# Nanobody design against a bacterial HTH arsR-type domain-containing protein

The binder covered a surface of this bacterial HTH arsR-type protein made up of an exposed strand edge, the helices on either side and the loops joining them. The effects described here were judged at the interface of computationally predicted structures, and none was measured.

Target sequence: MDQPTVIKVTKALADPTRFGILQAIATHGEQCCGDLAKQFPITQATCSQHLKILAEASLVTMRREGQFNYYTFVPGTFESYQQALSESFINTGISTGSSHLS

Starting nanobody: QVQLQESGGGLVQAGGSLRLSCAVSGSISRIYAMGWYRQAPGKQREFVASINDNGRTVYRDSVKGRFTISRDNAKNTVYLQMNSLKPEDTAVYYCNAAAYSDSEGPIGMSYWGQGTQVTVSS

In silico complex, binder last:
């Protein structure tokens, strides 16, 4: 993962509500914007904007079904991000499977 | 239209092995990740394993060391080798593909298979 992409993911994670939305998707599987908006003190429009930011950072993928958008967590993006940070600051140089996505 | 077809499910004794396959057909390009999810009766669908386009893998902790995901990029096919199977691995296994769409800009799109049943008897 190159540095511009690392910065994009970092910015996507740097909001407490957006971080919580990502956790909900990673923990509970595919969810639509309407169901996510019920779990947080936000409007559907605000939730949709958070989901767009996550999707543009490749942290989630989208599936359209009728008038609904469904979002799925992308574990590979998060693993690549962790590895890039480790290589930049800890110099582990080791590709590992992530245990954080279960 | 894009279709994902799972195969290789079935009934197996505890400690046994199965190999699942998932082939992508139709007009899909720019696949950057493929993976497997599972859903047991009365439970939410859960992540099992994924592999990205450069071969990096991620596993759920409970399957790490027992399951191996691999990909044939030429065939747009992903495999899940499941060894040392346990009754708690019993579920419907779903294939997932993540691909970029020109109509959605830089947003990745998710595609799902219909599922294949894996049953592990004690």
């Amino acid at each position: 993962m190159d540095q511009p992409t690392v910065i994009k993911v970092t910015k996507a994670l740097a909001d407490p509500t957006r971080f919580g939305i990502l956790q909900a998707i990673a923990t509970h599987g595919e969810q639509c914007c309407g169901d996510l908006a019920k779990q947080f003190p936000i409007t559907q429009a605000t939730c949709s904007q958070h989901l767009k930011i996550l999707a543009e950072a490749s942290l989630v993928t989208m599936r359209r079904e009728g008038q609904f958008n469904y979002y799925t967590f992308v574990p590979g993006t998060f693993e690549s991000y962790q590895q890039a940070l480790s290589e930049s600051f800890i110099n582990t140089g080791i590709s590992t499977g992530s245990s954080h996505l279960s | 239209q894009v279709q994902l077809q799972e195969s290789g499910g079935g009934l197996v004794q505890a400690g046994g092995s199965l190999r699942l396959s998932c082939a992508v057909s139709g007009s899909i390009s720019r696949i950057y990740a493929m993976g497997w999810y599972r859903q047991a009766p009365g439970k939410q669908r859960e992540f099992v394993a994924s592999i990205n386009d450069n071969g990096r893998t991620v596993y759920r902790d409970s399957v790490k060391g027992r399951f191996t995901i691999s990909r044939d990029n030429a065939k747009n096919t992903v495999y899940l080798q499941m060894n040392s199977l346990k009754p708690e691995d019993t579920a419907v296994y779903y294939c997932n593909a993540a691909a970029y769409s020109d109509s959605e800009g830089p947003i990745g799109m998710s595609y799902w298979g219909q599922g294949t049943q894996v049953t592990v008897s004690s």

Numbering runs sequentially along each chain, without an antibody scheme. At the start, the binder's CDR3 paired with the backbone of target M62, while CDR2 lay near target P75, E79 and Q83. All changes were in the binder, and each candidate was compared with the reference, the best design up to that point.

## Across the CDR loops

The first candidate combined Y32W, R56L and G108L. In CDR1, Y32 had only grazed target T61 and V74. In CDR2, R56 had hydrogen-bonded to target Q83, and in CDR3, G108 had paired backbones with target M62. The set was predicted to strengthen binding and became the reference.

The pose shifted. W32 lay against target S58 and hydrogen-bonded to T77, L56 rested on target E79 and S80, and L108 covered target S58 and T61 while keeping its backbone bond. Binder N52 and P106 gained contacts, although framework W112 lost its bond to target E30. Burying more nonpolar surface probably helped, but no change was tested alone.

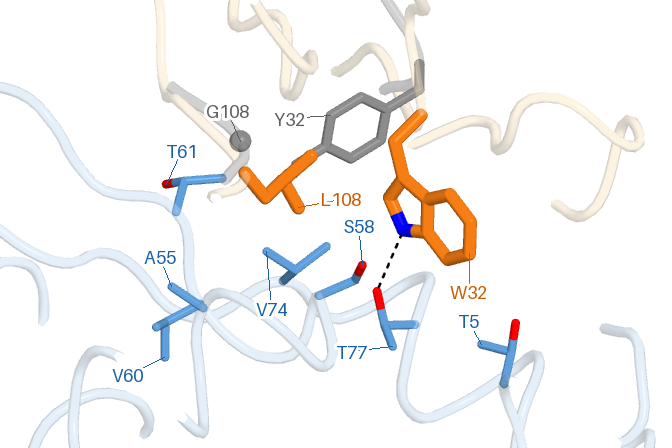
G108L and Y32W near target S58, T61 and T77, with old side chains gray, new ones orange and target residues blue. Each close-up shows one of several predicted models, with close polar atoms joined by dashes; a bond that most other predictions lack is treated as absent in the text.

Next came L56E, Y100W and P106H, replacing the leucine on target E79 and S80, a tyrosine hydrogen-bonded to target S58, and a proline against target E56. This candidate was expected to be a much weaker binder, and it could not be placed reliably on the target. A glutamate beside target E79 may have been repelled, though either CDR3 change could also have been responsible.

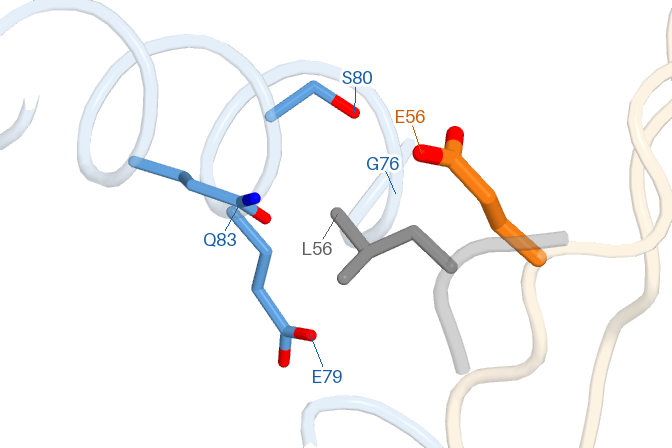
L56E beside target E79, S80 and Q83.

L56R, Y59M and S110Y were tried together. L56 had rested on target E79 and S80, and Y59 had no consistent partner. S110 had touched and hydrogen-bonded to target T61 and paired backbones with M62. The combination was computed to be strongly unfavorable, with no dependable binding mode. Arginine 56 had been accommodated in the starting design, so crowding of the strand by tyrosine seemed the likelier cause.

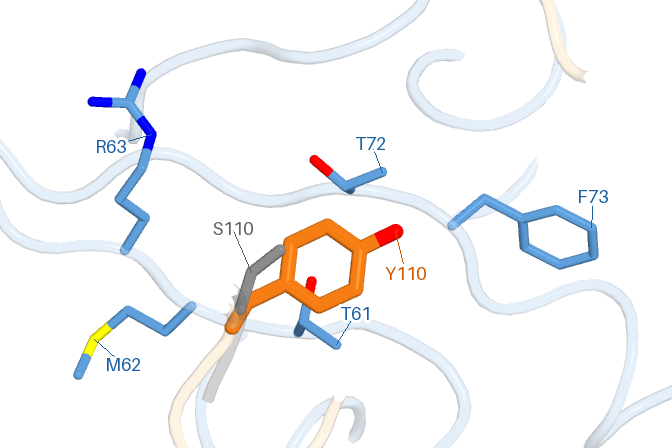
S110Y, laid onto the reference pose, near target T61, M62 and R63.

Another candidate carried N52A, Y59M and E104D. N52 had sat against target G76 and hydrogen-bonded to its backbone, Y59 had made no lasting contact, and E104 had formed a salt bridge with target R64. These changes were expected to hurt. D104 kept the salt bridge, but neither A52 nor M59 consistently reached the target. The lost contact with G76 was a plausible explanation, since alanine is short.

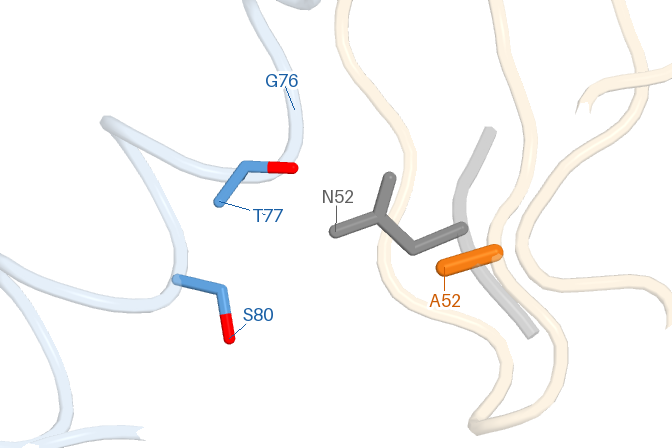
N52A near target G76, T77 and S80.

## Around the target's P75 loop and the following helix

W32H replaced the tryptophan that lay against target S58 and hydrogen-bonded to T77. The change was predicted to weaken binding. Histidine only brushed those residues, and binder N52 also lost its hold on target G76. The larger indole ring probably filled this space better and steadied neighboring CDR2.

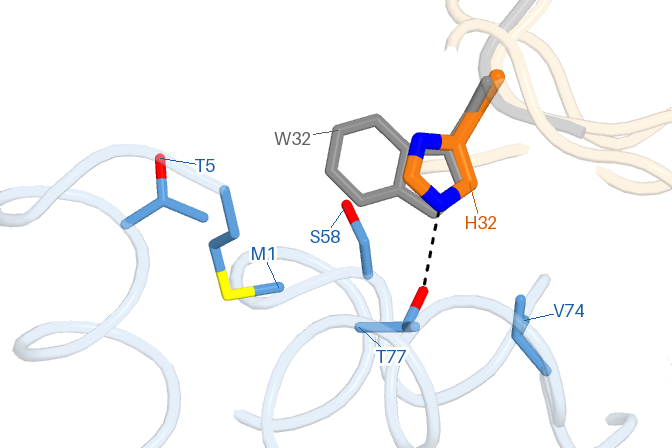
W32H near target S58, V74 and T77.

With L56K, a positive charge took the place of the leucine on target E79 and S80. The result was expected to be a weaker binder. Lysine still touched E79 but formed no salt bridge and lost S80, which instead hydrogen-bonded to binder N52. A compact nonpolar side chain apparently suited this helix face better, despite the nearby acid.

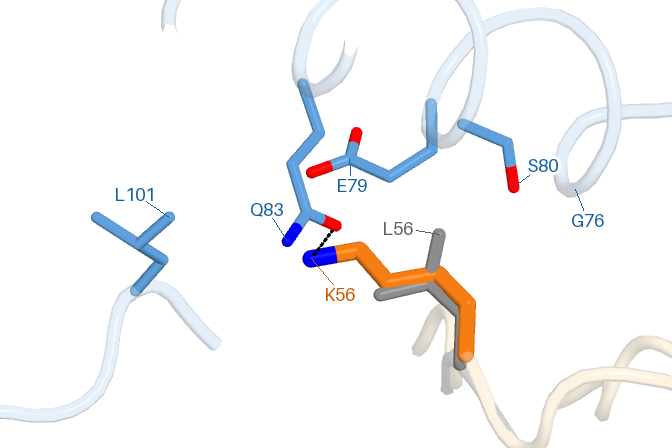
L56K beside target E79, S80 and Q83.

N52K exchanged the asparagine bonded to the backbone of target G76 for lysine. It was computed to be highly unfavorable, and the model found no convincing placement. A long, charged side chain may have been hard to accommodate so close to the target backbone.

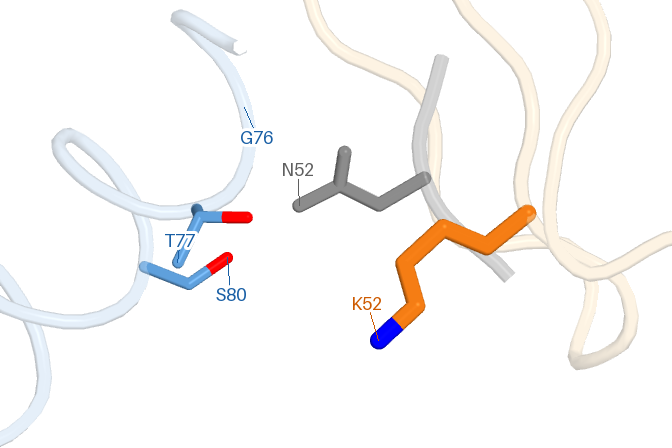
N52K near target G76, T77 and S80.

## The strand edge and its surroundings

S50E, Y100H and L108I came as a set. S50 had skimmed target G76, Y100 had hydrogen-bonded to target S58, and L108 had covered target S58 and T61 while pairing with M62. Together they were predicted to weaken binding. I108 kept the leucine's contacts and E50 bonded to the backbone of G76, but H100 had no regular partner. Binder N52 lost G76, and binder P106 lost target E56. The glutamate may have displaced N52, trading away more than it added.

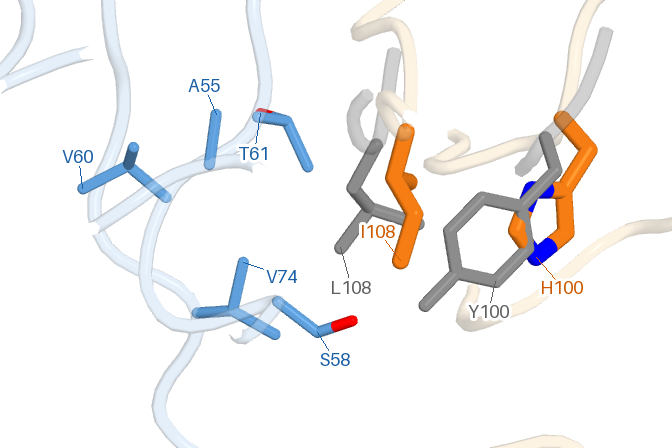
L108I and Y100H near target A55, S58 and T61.

M109I altered the methionine lying against target M62. This single change was expected to hurt badly, leaving no trustworthy pose. Isoleucine is also nonpolar, but it branches next to the backbone and may have lacked the reach and flexibility to fit against M62.

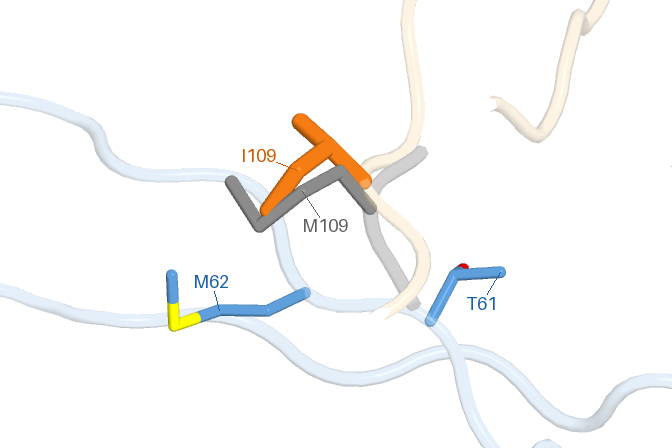
M109I beside target T61 and M62.

The next candidate joined N54S, L108I and M109F. N54 had lightly touched target M1 and S80, L108 had covered target S58 and T61, and M109 had rested against target M62. It was expected to be a far weaker binder, and its position on the target was uncertain. Isoleucine 108 had held its contacts earlier, so suspicion fell on the rigid ring at 109, without proof.

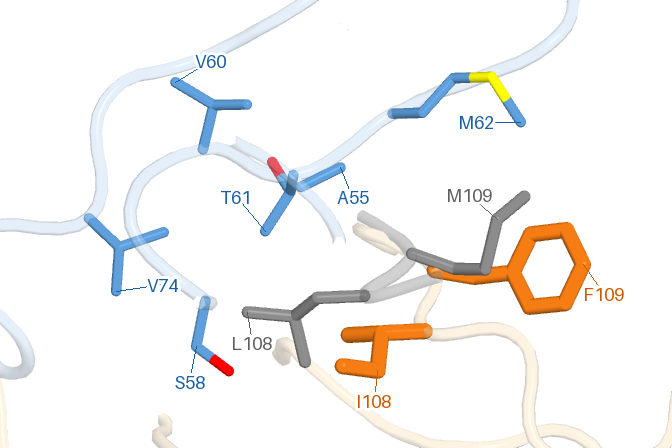
L108I and M109F, laid onto the reference pose, near target S58, T61 and M62.

T57L, A98N and L108Y replaced two marginal contacts, T57 with target S99 and A98 with target T61, along with the leucine over target S58 and T61. The set was predicted to weaken binding sharply and gave no credible complex. Larger residues at both 98 and 108 could have crowded T61.

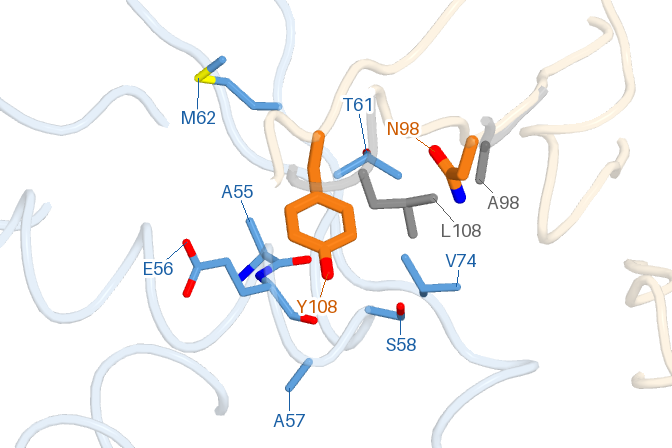
L108Y and A98N, laid onto the reference pose, near target A55, S58 and T61.

## CDR2 and CDR3 contacts

N52L, Y59W and Y100F were combined. N52 had touched target G76 and bonded to its backbone, Y59 had lacked a stable contact, and Y100 had hydrogen-bonded to target S58. The candidate was computed to be favorable, and all three changes passed into the reference.

L52 lay against G76 without the hydrogen bond, F100 only grazed S58, and W59 still had no regular partner. Elsewhere, binder W32 settled against target M1 and T77, and binder L108 added a backbone bond to target A55. Closer overall seating may have outweighed the lost side-chain hydrogen bonds, though the credit could not be divided.

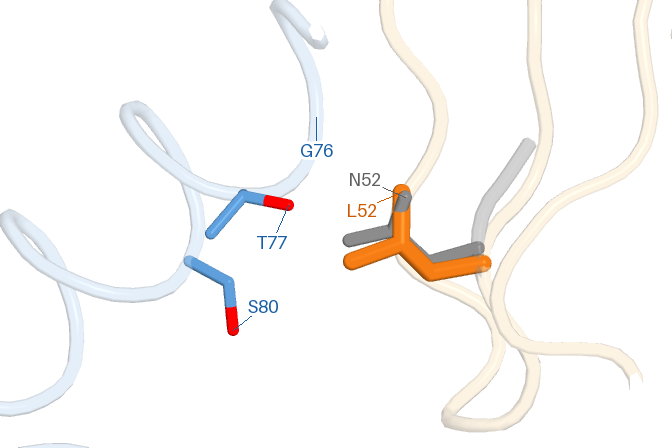
N52L near target G76, T77 and S80.

N54S, V58L and L108G followed. N54 had brushed target M1 and S80, and V58 had sat against target P75 and E79. L108 had covered target S58 and T61, with backbone bonds to A55 and M62. The changes were expected to hurt severely, and no reliable pose emerged. Returning to glycine removed a nonpolar contact and probably loosened CDR3, while the larger residue at binder 58 may also have fitted poorly.

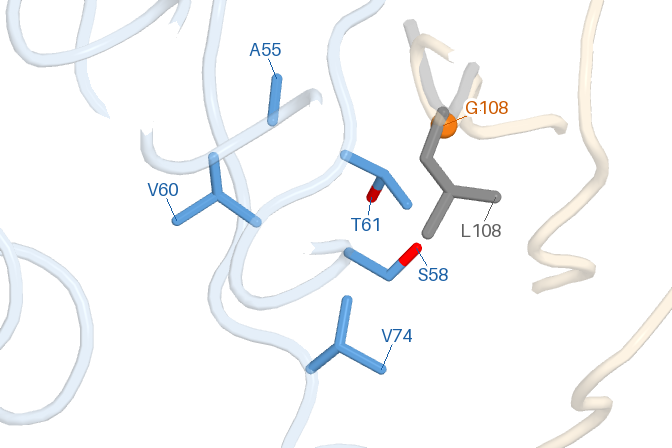
L108G near target A55, S58 and T61.

## CDR3 along the strand

S110Y was tested alone, replacing the serine that touched target T61 and paired backbones with M62. It was computed to be strongly unfavorable, with no well-defined complex. Tyrosine was therefore enough to disrupt the modelled interface, probably because its ring had no room between the paired chains.

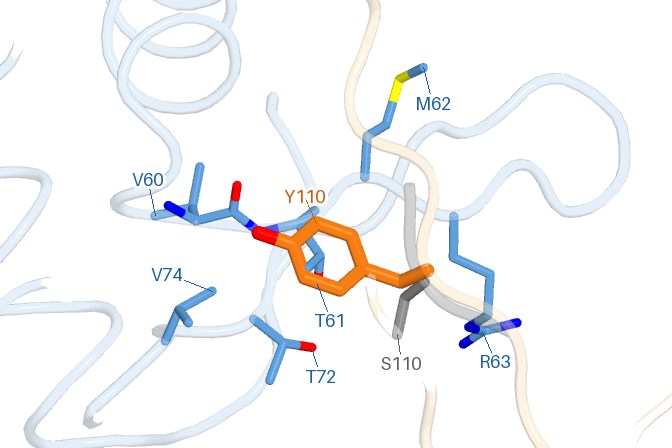
S110Y, laid onto the reference pose, near target T61, M62 and T72.

E104D, L108F and S110W changed the salt bridge to target R64 and both residues paired with the backbone of target M62. This candidate was expected to be a much weaker binder and could not be positioned with confidence. Aspartate had preserved the salt bridge before, making the added aromatic bulk the likelier problem.

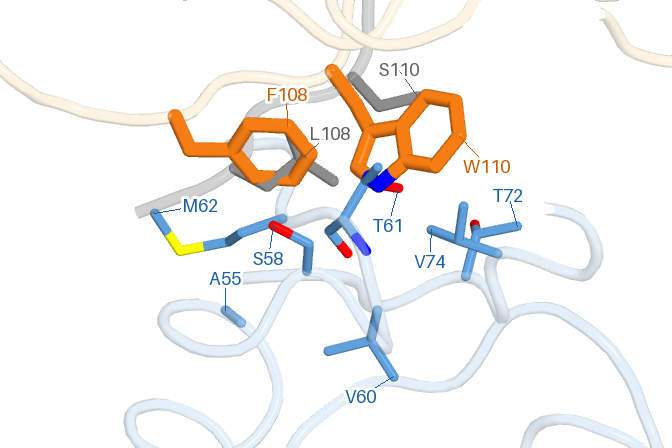
L108F and S110W, laid onto the reference pose, near target S58, T61 and M62.

In L52W, N54K and L108F, the outgoing residues had respectively lain against target G76, skimmed target M1 and S80, and covered target S58 and T61. The trio was predicted to weaken binding greatly, and its placement was unresolved. Either ring might have overfilled a space that leucine fitted.

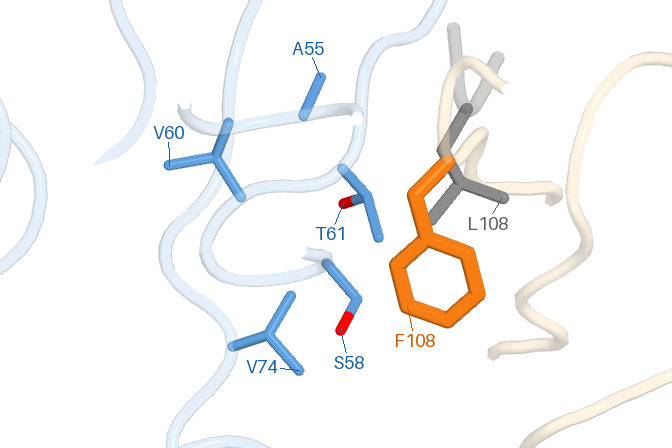
L108F near target A55, S58 and T61.

Another set comprised F100Y, P106L and L108R. F100 had grazed target S58, P106 had rested on target E56, and L108 had lain over target S58 and T61. These were expected to hurt substantially, with no believable pose. Tyrosine 100 had been present in earlier references, so a partly buried charge at 108 or the loss of proline's rigidity seemed more likely to blame.

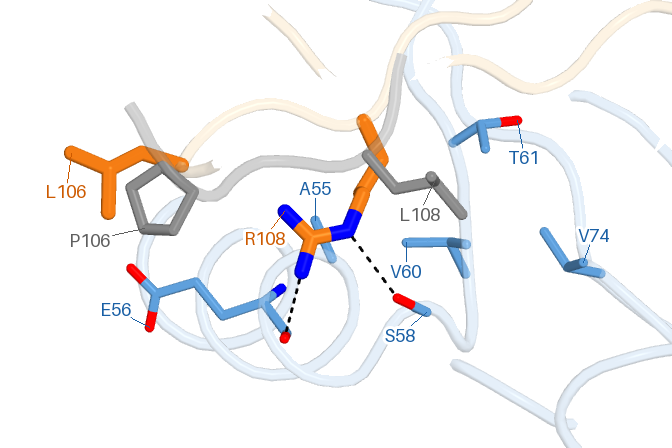
L108R and P106L near target A55, E56, S58 and T61.

S110A removed the hydroxyl from the serine that touched target T61 and paired with M62. The change was predicted to strengthen binding and was kept. Alanine preserved both interactions, and binder I107 gained contacts with target K52, A55 and E56. The serine had no longer been hydrogen-bonding to T61 in this reference, so dropping an unused polar group may have let CDR3 sit closer.

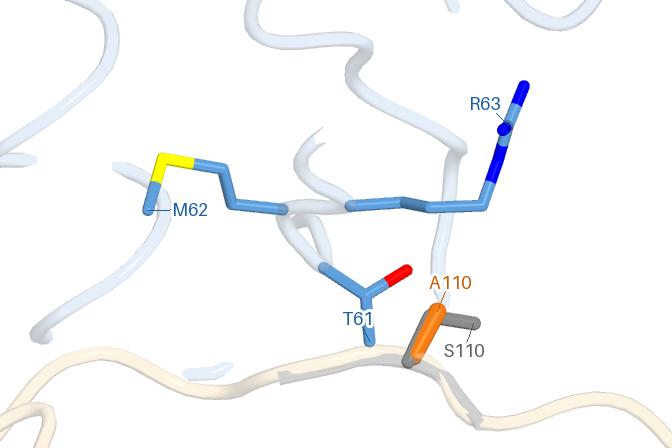
S110A beside target T61, M62 and R63.

## The resulting interface

The best design carried Y32W, N52L, R56L, Y59W, Y100F, G108L and S110A. Its interface was modelled with confidence, and it was expected to be a far stronger binder than the starting nanobody.

Final sequence: QVQLQESGGGLVQAGGSLRLSCAVSGSISRIWAMGWYRQAPGKQREFVASILDNGLTVWRDSVKGRFTISRDNAKNTVYLQMNSLKPEDTAVYYCNAAAFSDSEGPILMAYWGQGTQVTVSS

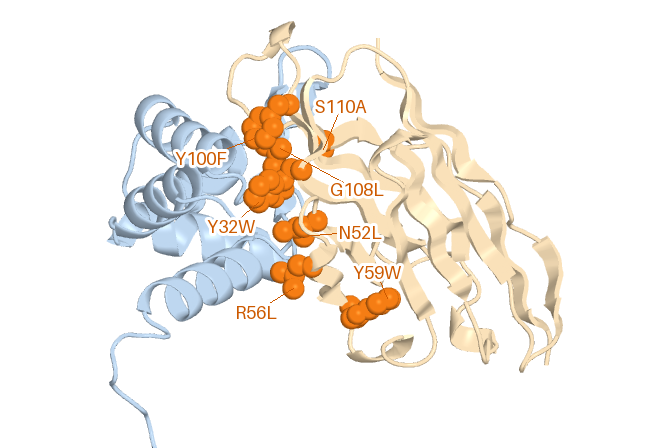
The whole final complex, with the target pale blue, the binder pale orange and side chains that differ from the start as orange spheres.

The predictions favored a CDR3 paired with the backbone of target M62 and closely fitted around it. That meant leucine at binder 108 over target S58 and T61, flexible methionine at 109 against M62, and a small residue at 110, preferably alanine. Binder P106 and I107 covered the helix around target E56, and an acid at 104 met target R64.

On the other side, the models favored tryptophan at binder 32 against target S58 and T77. Moderate-sized nonpolar residues covered the stretch from target P75 to S80, with leucines at binder 52 and 56 and valine at 58, alongside framework F47.

The predictions argued against aromatic bulk at binder 110, isoleucine at 109, histidine at 32 and lysine at 52 or 56. Rings, charge or a return to glycine at 108 also looked unfavorable, though those were tested only alongside other changes.